Researcher: The target is the bacterial ribonuclease VapC: MRAVDTNVLVRLLTHDDEAQTRIAKRIIAAGETFVLSTVLLETEWVLRGAYRFAQPDVNSALRALGGLRGVTFEAPDVIAQALDWHQEGMDFADAIHLASAGRCDAFVTFDRKFAKRAKTLAATPIKVL

The starting design is a 63-residue minibinder: QRAEELFEVLFELALEEGGDDGAAQAYRSLRRYAKSPESREAIRRFFSENYGDLPEVRAALAQ

Structure prediction before any mutation:
Amino acid sequence: MRAVDTNVLVRLLTHDDEAQTRIAKRIIAAGETFVLSTVLLETEWVLRGAYRFAQPDVNSALRALGGLRGVTFEAPDVIAQALDWHQEGMDFADAIHLASAGRCDAFVTFDRKFAKRAKTLAATPIKVL
Amino acid sequence: QRAEELFEVLFELALEEGGDDGAAQAYRSLRRYAKSPESREAIRRFFSENYGDLPEVRAALAQ
């Protein structure tokens, strides 16, 4: 099983470099591809921020990527939950952080706007400082 | 940026995974994850334009 970096996924999804896109396609098509949660986080940010794709489209693309049989996400249940909250408009970093804290007694934050949103979406207790 | 760009290579890879029913299976798999109207239309248009001649794809598009 092989881990891929963010640029491999960006070339695959945007195909803005023909040669690197062909290589990325070959790597993913060979199967046994492992995608780290931090790589998914960076990929979402690059596609939305640098390439200006709409958040719902980035959400759908990441779900479709995870649906490929040759692709394994490091934390599939965490990412699935994060993508559900991301679909509701939550920032992806916030969504991953919150979804990763499911076994914690509380999620502690200074961010009142985040806390207000998180309380309506997650079961994890939110403590605003 | 056009939503279709994000799905073009994903469609190709899903086709390779689908075997003999590849195009129809790829359509159904990708459609399951497309929540936005733009994503759903992009997927429908891609498969209709590129694989619409295949009976199994036409059947899947009718669903």

How does it sit?

Modeller: Every structure and binding outcome here is a computational prediction, not a measurement. The binder's first helix lays L6, F7, V9, L10 and L13 across a largely hydrophobic surface that includes the target's L12, L13, L47, F53, A61 and L68. Around it, binder E5 and E8 hydrogen-bond to target H15, binder E12 forms a salt bridge with target K25, and binder E17 hydrogen-bonds to the target's R69–G70 loop. From the second helix, L30 and Y33 touch target A64 and R63, respectively.

Researcher: Take L to R at position 6 and V to L at position 9. Is that variant a predicted improvement or regression?

Modeller: A regression, with no reliable pose. In the first helix, L6 nestles among target L13, L47, F53, D57 and A61, while V9 meets target L12, H15 and K25. Arginine may put charge into a mostly oily site, or leucine may crowd its neighbours. The starting design remains the incumbent.

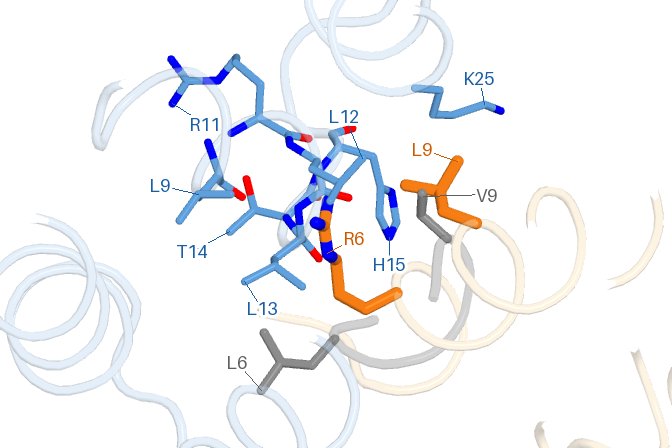
L6R and V9L laid onto the earlier pose near target L12, L13, H15 and K25, with old side chains gray, new ones orange and target residues blue. Only one of the repeated predictions is pictured each time, with dashes for its possible hydrogen bonds; a bond that most other predictions lack is treated as absent in the text.

Researcher: Do E to R at position 8 and E to R at position 38 reduce the predicted affinity?

Modeller: No, they raise it, and this variant becomes the incumbent. R8, in the first helix, keeps the hydrogen bond to target H15 and also leans against it. In the third helix, E38 has no lasting contact, whereas R38 forms a salt bridge with target D57. Complementing that acid plausibly helps, though binder E16 also gains a salt bridge to target K25.

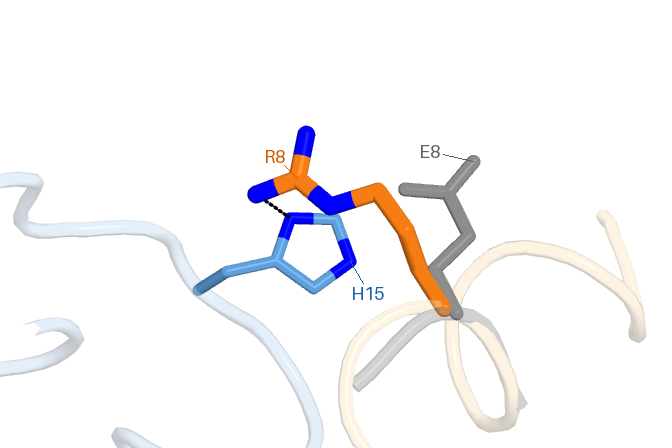
E8R beside target H15.

Researcher: Do E to A at position 5, E to D at position 12 and L to S at position 13 weaken the modelled interaction?

Modeller: Yes, severely, and no dependable pose emerges. All lie in the first helix. Serine cannot fill the place of L13 against target L12, I28, A29 and L68, aspartate may fall short of target K25, and alanine offers less surface to target H15 and F53. Any of these could contribute.

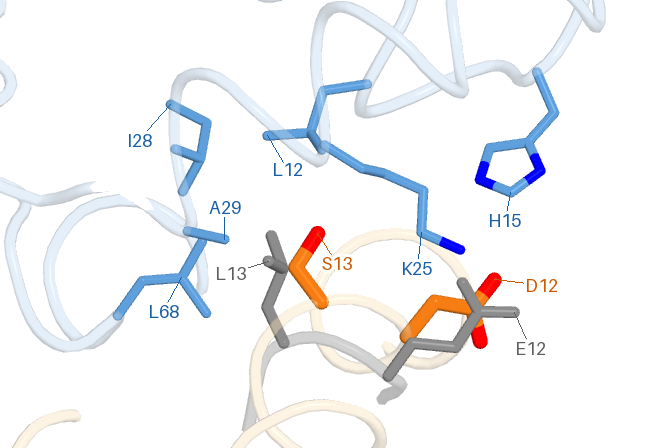
L13S and E12D near target L12, K25, I28, A29 and L68.

Researcher: Do R to W at position 2 and F to Q at position 7 improve or worsen predicted binding?

Modeller: They worsen it greatly, leaving the placement uncertain. R2, ahead of the first helix, only grazes target F53, while F7, within that helix, covers target S60 and A61. Trading that ring for a polar amide is a likely cost, although the bulky tryptophan may share the blame.

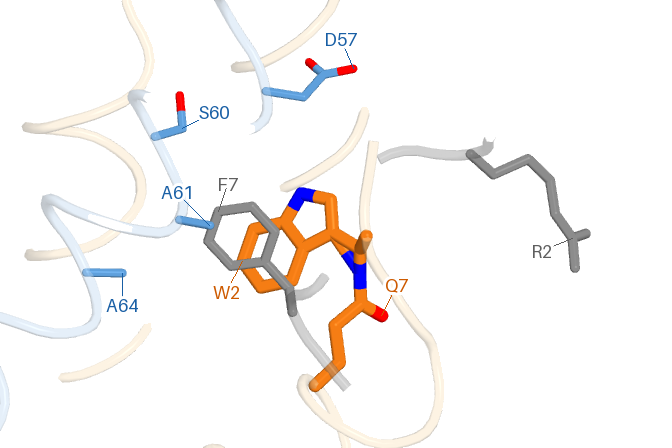
R2W and F7Q laid onto the earlier pose, with target D57, S60, A61 and A64.

Researcher: Consider V to G at position 9 and R to K at position 38. Do they raise, lower or preserve predicted binding?

Modeller: They lower it sharply, and the binder finds no convincing pose. Glycine removes the side chain resting on target L12 and K25 and tends to loosen helices. Lysine keeps the charge but may pair less well with target D57 than arginine's longer, forked side chain.

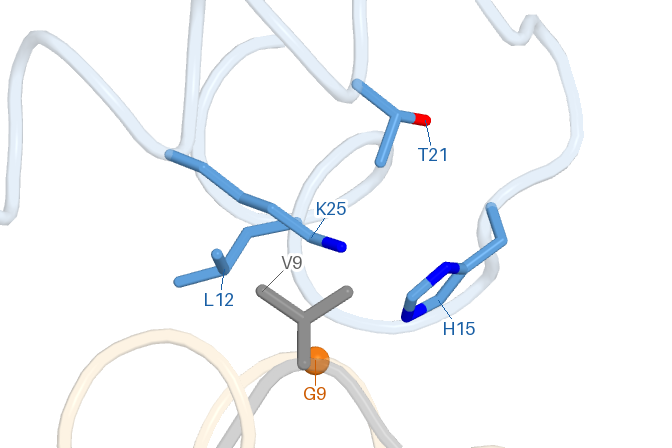
V9G near target L12, H15, T21 and K25.

Researcher: How do A to L at position 14 and S to Q at position 36 alter the modelled interaction?

Modeller: It is greatly diminished, without a trustworthy pose. A14, in the first helix, just brushes target L68. S36, in the loop after the second helix, touches target P56 and hydrogen-bonds to target D57 and, through backbone, S60. Both are small, so larger replacements may not fit.

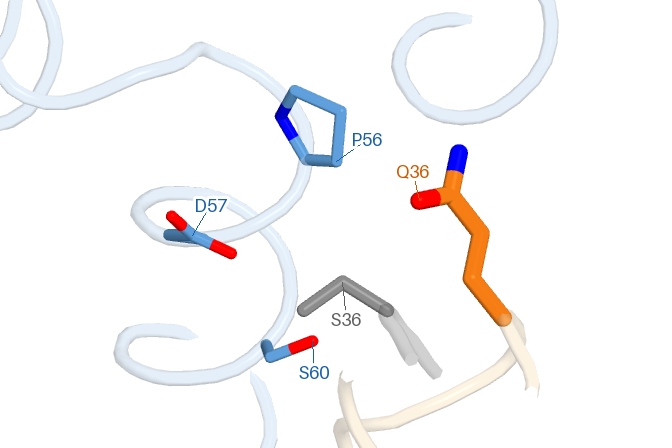
S36Q laid onto the earlier pose beside target P56, D57 and S60.

Researcher: Are F to N at position 7 and Y to S at position 33 a predicted improvement or regression?

Modeller: A large regression, with no settled pose. The F7 ring covers target S60 and A61, and Y33, in the second helix, now lies along target R63, A64 and G67. Small polar replacements probably leave too little surface against that target helix.

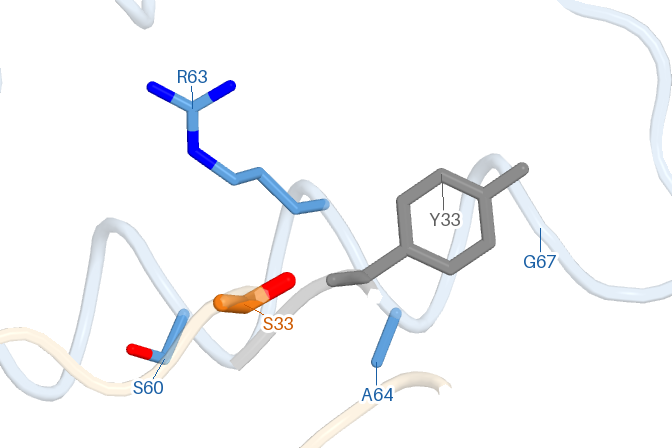
Y33S near target S60, R63, A64 and G67.

Researcher: Do R to E at position 8 and Y to R at position 33 reduce the predicted affinity?

Modeller: No, they raise it substantially, giving a new incumbent. The restored E8 contacts target H15 just as arginine does, and R33 lies against target R63, A64 and G67 just as tyrosine does. Elsewhere, binder R2 gains a hydrogen bond to the backbone of target Y51, while some packing on target K25 disappears. The contacts do not explain so large a gain.

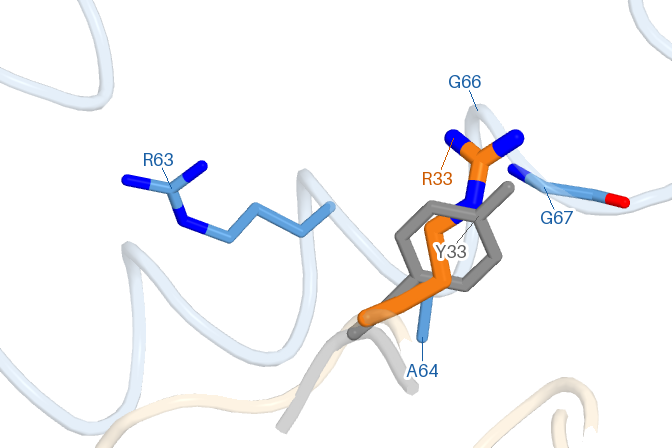
Y33R beside target R63, A64, G66 and G67.

Researcher: Do A to P at position 3, E to P at position 5 and V to S at position 9 weaken the modelled interaction?

Modeller: No, it tightens, and this variant is the new incumbent. S9 still touches target L12 and K25 but adds hydrogen bonds to target H15 and the L12 backbone, which valine's side chain cannot make. P3 stays against target D57, and P5 keeps the contacts with target H15 and F53. Proline is often tolerated at a helix's beginning and may stiffen this one. Binder Q1 also takes over the bond to target Y51. No substitution can be credited alone.

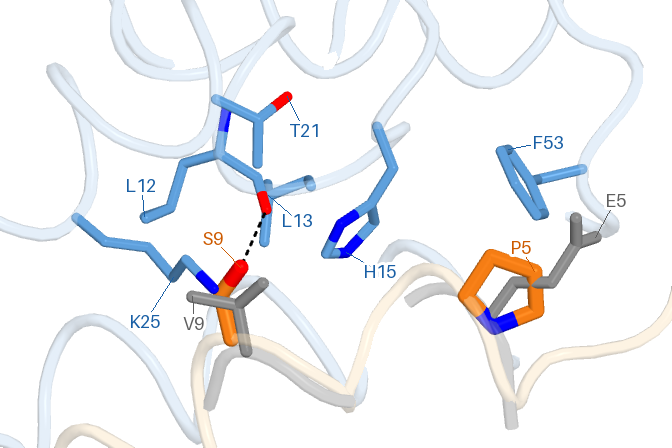
V9S and E5P near target L12, H15, K25 and F53.

Researcher: Do S to A at position 39, I to V at position 43 and L to F at position 61 improve or worsen predicted binding?

Modeller: They worsen it markedly. In the third helix, S39 hydrogen-bonds to target D57, and alanine lacks the hydroxyl to do so. Positions 43 and 61, in the third and fourth helices, have no lasting target contact before or after, but could affect the binder's own packing.

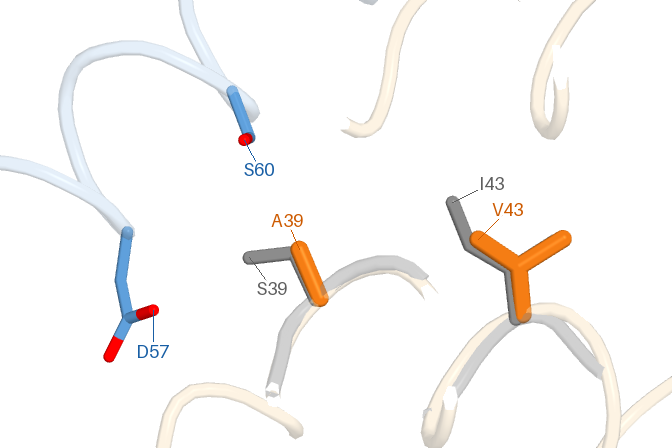
S39A and I43V, with target D57 and S60.

Researcher: Consider E to L at position 4 and E to S at position 56. Do they raise, lower or preserve predicted binding?

Modeller: They lower it considerably. These positions, in the first and fourth helices, make no sustained target contact in either design. Binder P5 leaves target F53 and binder L6 gains target L13, but these shifts do not account for the drop.

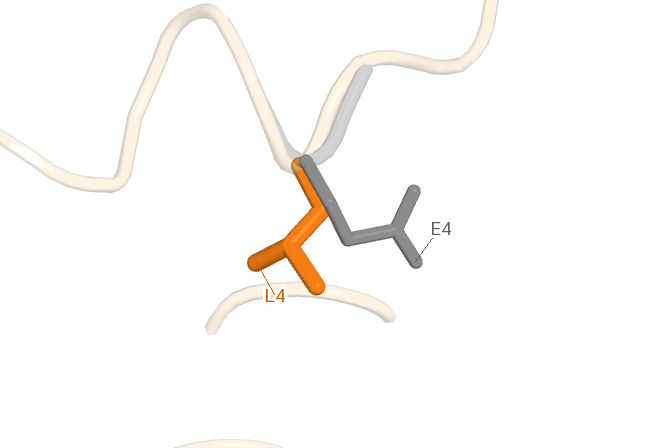
E4L, with no target residue close enough to draw.

Researcher: How do S to G at position 9, R to Y at position 33 and R to K at position 38 alter the modelled interaction?

Modeller: It is much diminished. G9 loses serine's hydrogen bonds to target L12 and H15. The incumbent's R33 now hydrogen-bonds to the backbone of target R63, whereas tyrosine merely touches that residue and leaves target A64 and G67. K38 lets go of target D57, suggesting that positive charge alone is insufficient there.

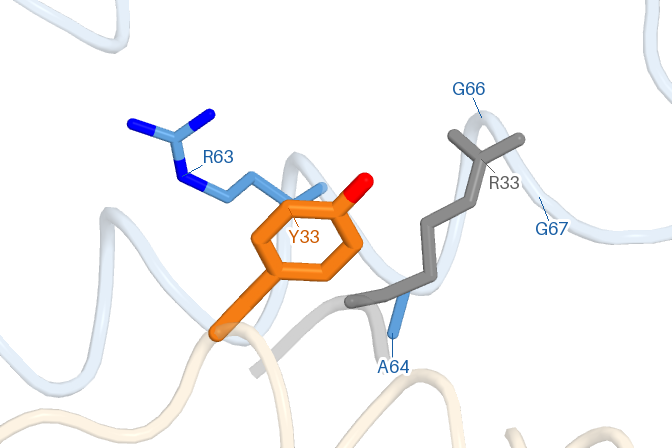
R33Y beside target R63, A64, G66 and G67.

Researcher: Are L to V at position 30 and S to A at position 39 a predicted improvement or regression?

Modeller: A large regression. Position 30, in the second helix, only skims target A64 with either side chain, while A39 again forfeits the hydrogen bond to target D57. The repeat points to the serine's hydroxyl, although valine also suits helices less well than leucine.

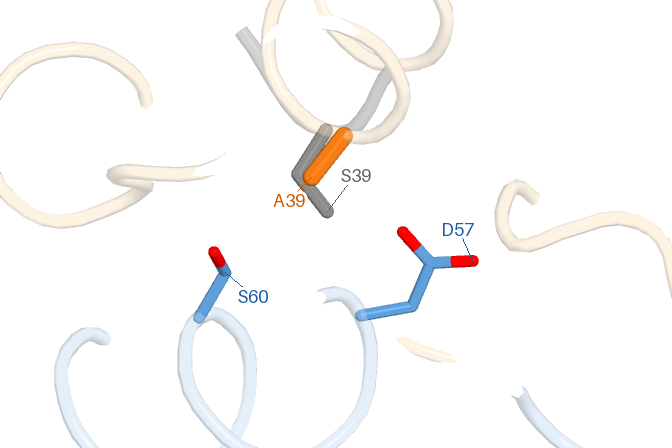
S39A near target D57 and S60.

Researcher: Do R to L at position 2 and R to N at position 33 reduce the predicted affinity?

Modeller: Yes, they reduce it. Position 2 grazes target F53 either way. N33 still touches target R63 and A64 but loses G67 and the hydrogen bond to the R63 backbone, perhaps because asparagine is too short.

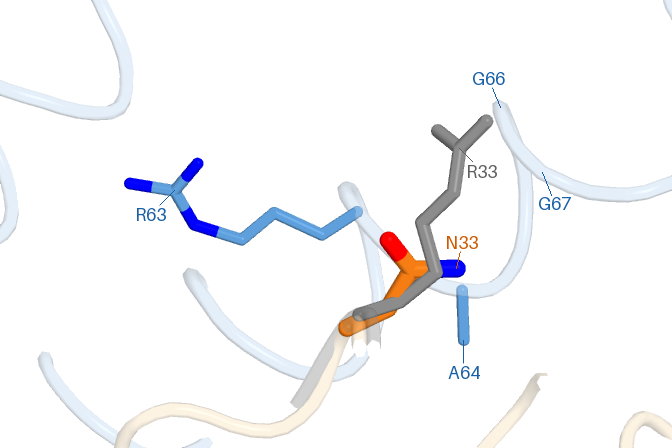
R33N beside target R63, A64, G66 and G67.

Researcher: Do E to V at position 17 and S to R at position 36 weaken the modelled interaction?

Modeller: Yes, greatly. At the first helix's end, V17 touches target R69 but loses L68 and glutamate's hydrogen bonds to R69 and G70. R36 gains a salt bridge with target D57, yet binder R38 loses its own, and binder positions 35 and 36 lose their backbone bonds to target S60. The arginine seems to disrupt an existing network.

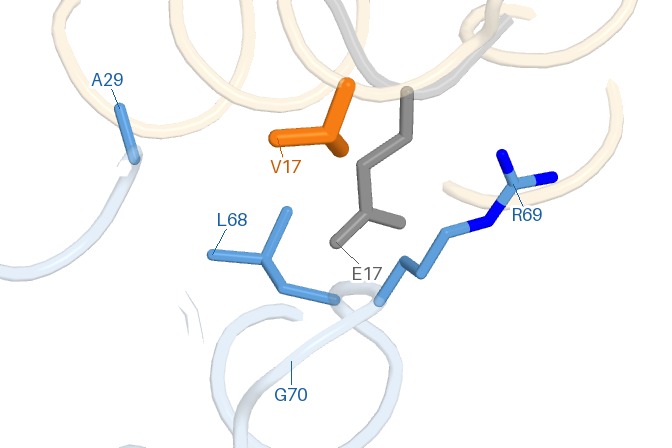
E17V near target A29, L68, R69 and G70.

Researcher: Do P to E at position 5, E to Q at position 17 and R to Y at position 33 improve or worsen predicted binding?

Modeller: They worsen it substantially. E5 keeps proline's contacts. Q17 holds target L68 and R69 but loses the hydrogen bond to the G70 backbone, which a carboxylate may accept better. Y33 preserves the packing but lacks the bond to the backbone of target R63.

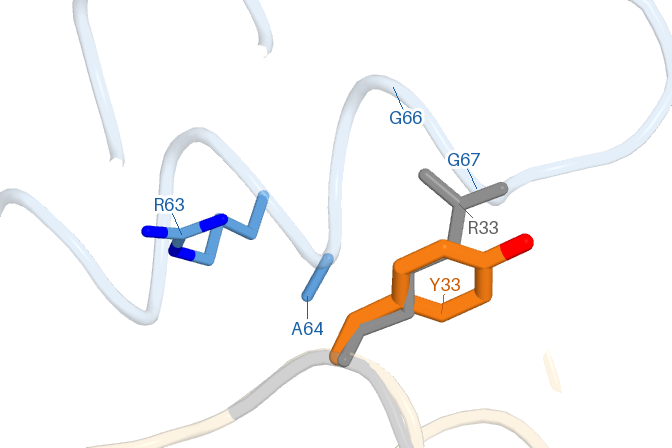
R33Y alongside target R63, A64, G66 and G67.

Researcher: Consider P to S at position 5 and R to F at position 33. Do they raise, lower or preserve predicted binding?

Modeller: They lower it steeply. S5 keeps the backbone bond to target H15 but no longer touches target F53. F33 meets target R63 and G67 but loses A64, and its ring cannot hydrogen-bond to the R63 backbone. Either loss could matter.

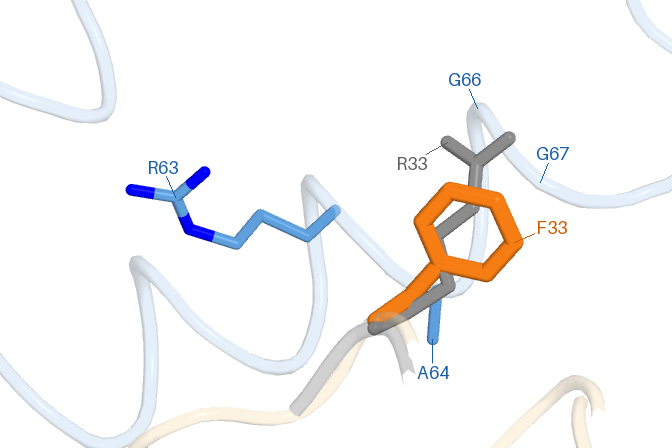
R33F beside target R63, A64, G66 and G67.

Researcher: Which design comes out best overall?

Modeller: The incumbent, carrying P3, P5, S9, R33 and R38. It has a confidently modelled interface and is predicted to bind far better than the start: QRPEPLFESLFELALEEGGDDGAAQAYRSLRRRAKSPRSREAIRRFFSENYGDLPEVRAALAQ

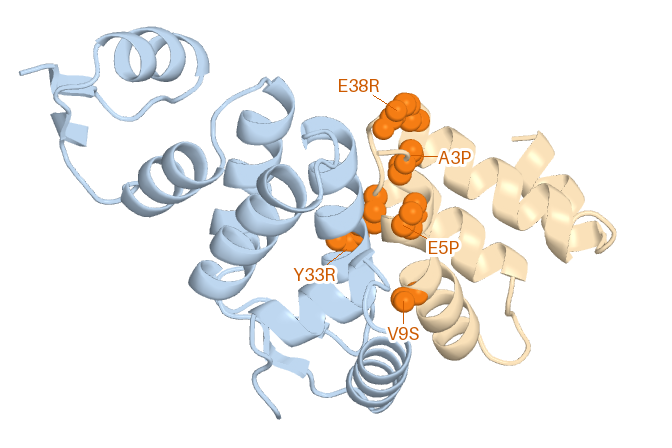
The final complex, with the target pale blue, the binder pale orange and side chains that differ from the start as orange spheres.

Researcher: What does this target want from a binder?

Modeller: The predictions favor hydrophobic side chains at binder positions 6, 7, 10 and 13, covering the surface from target F53 and A61 to I28 and L68. Beside these, they favor serine at 9 for target L12 and H15, and glutamates at 12 for target K25 and at 17 for the R69–G70 backbone. Prolines fit at 3 and 5. They favor arginine at 33 along the target's R63–G67 stretch, and S36, R38 and S39 as hydrogen-bond donors around target D57.

Substitutions always come in groups here, so single-position preferences are inferences. With that caution, avoid polar replacements at 6, 7 and 13, glycine or leucine at 9, bulk at 36, lysine at 38, alanine at 39, and aromatic or short side chains at 33. Even positions away from the target cannot be assumed free to change.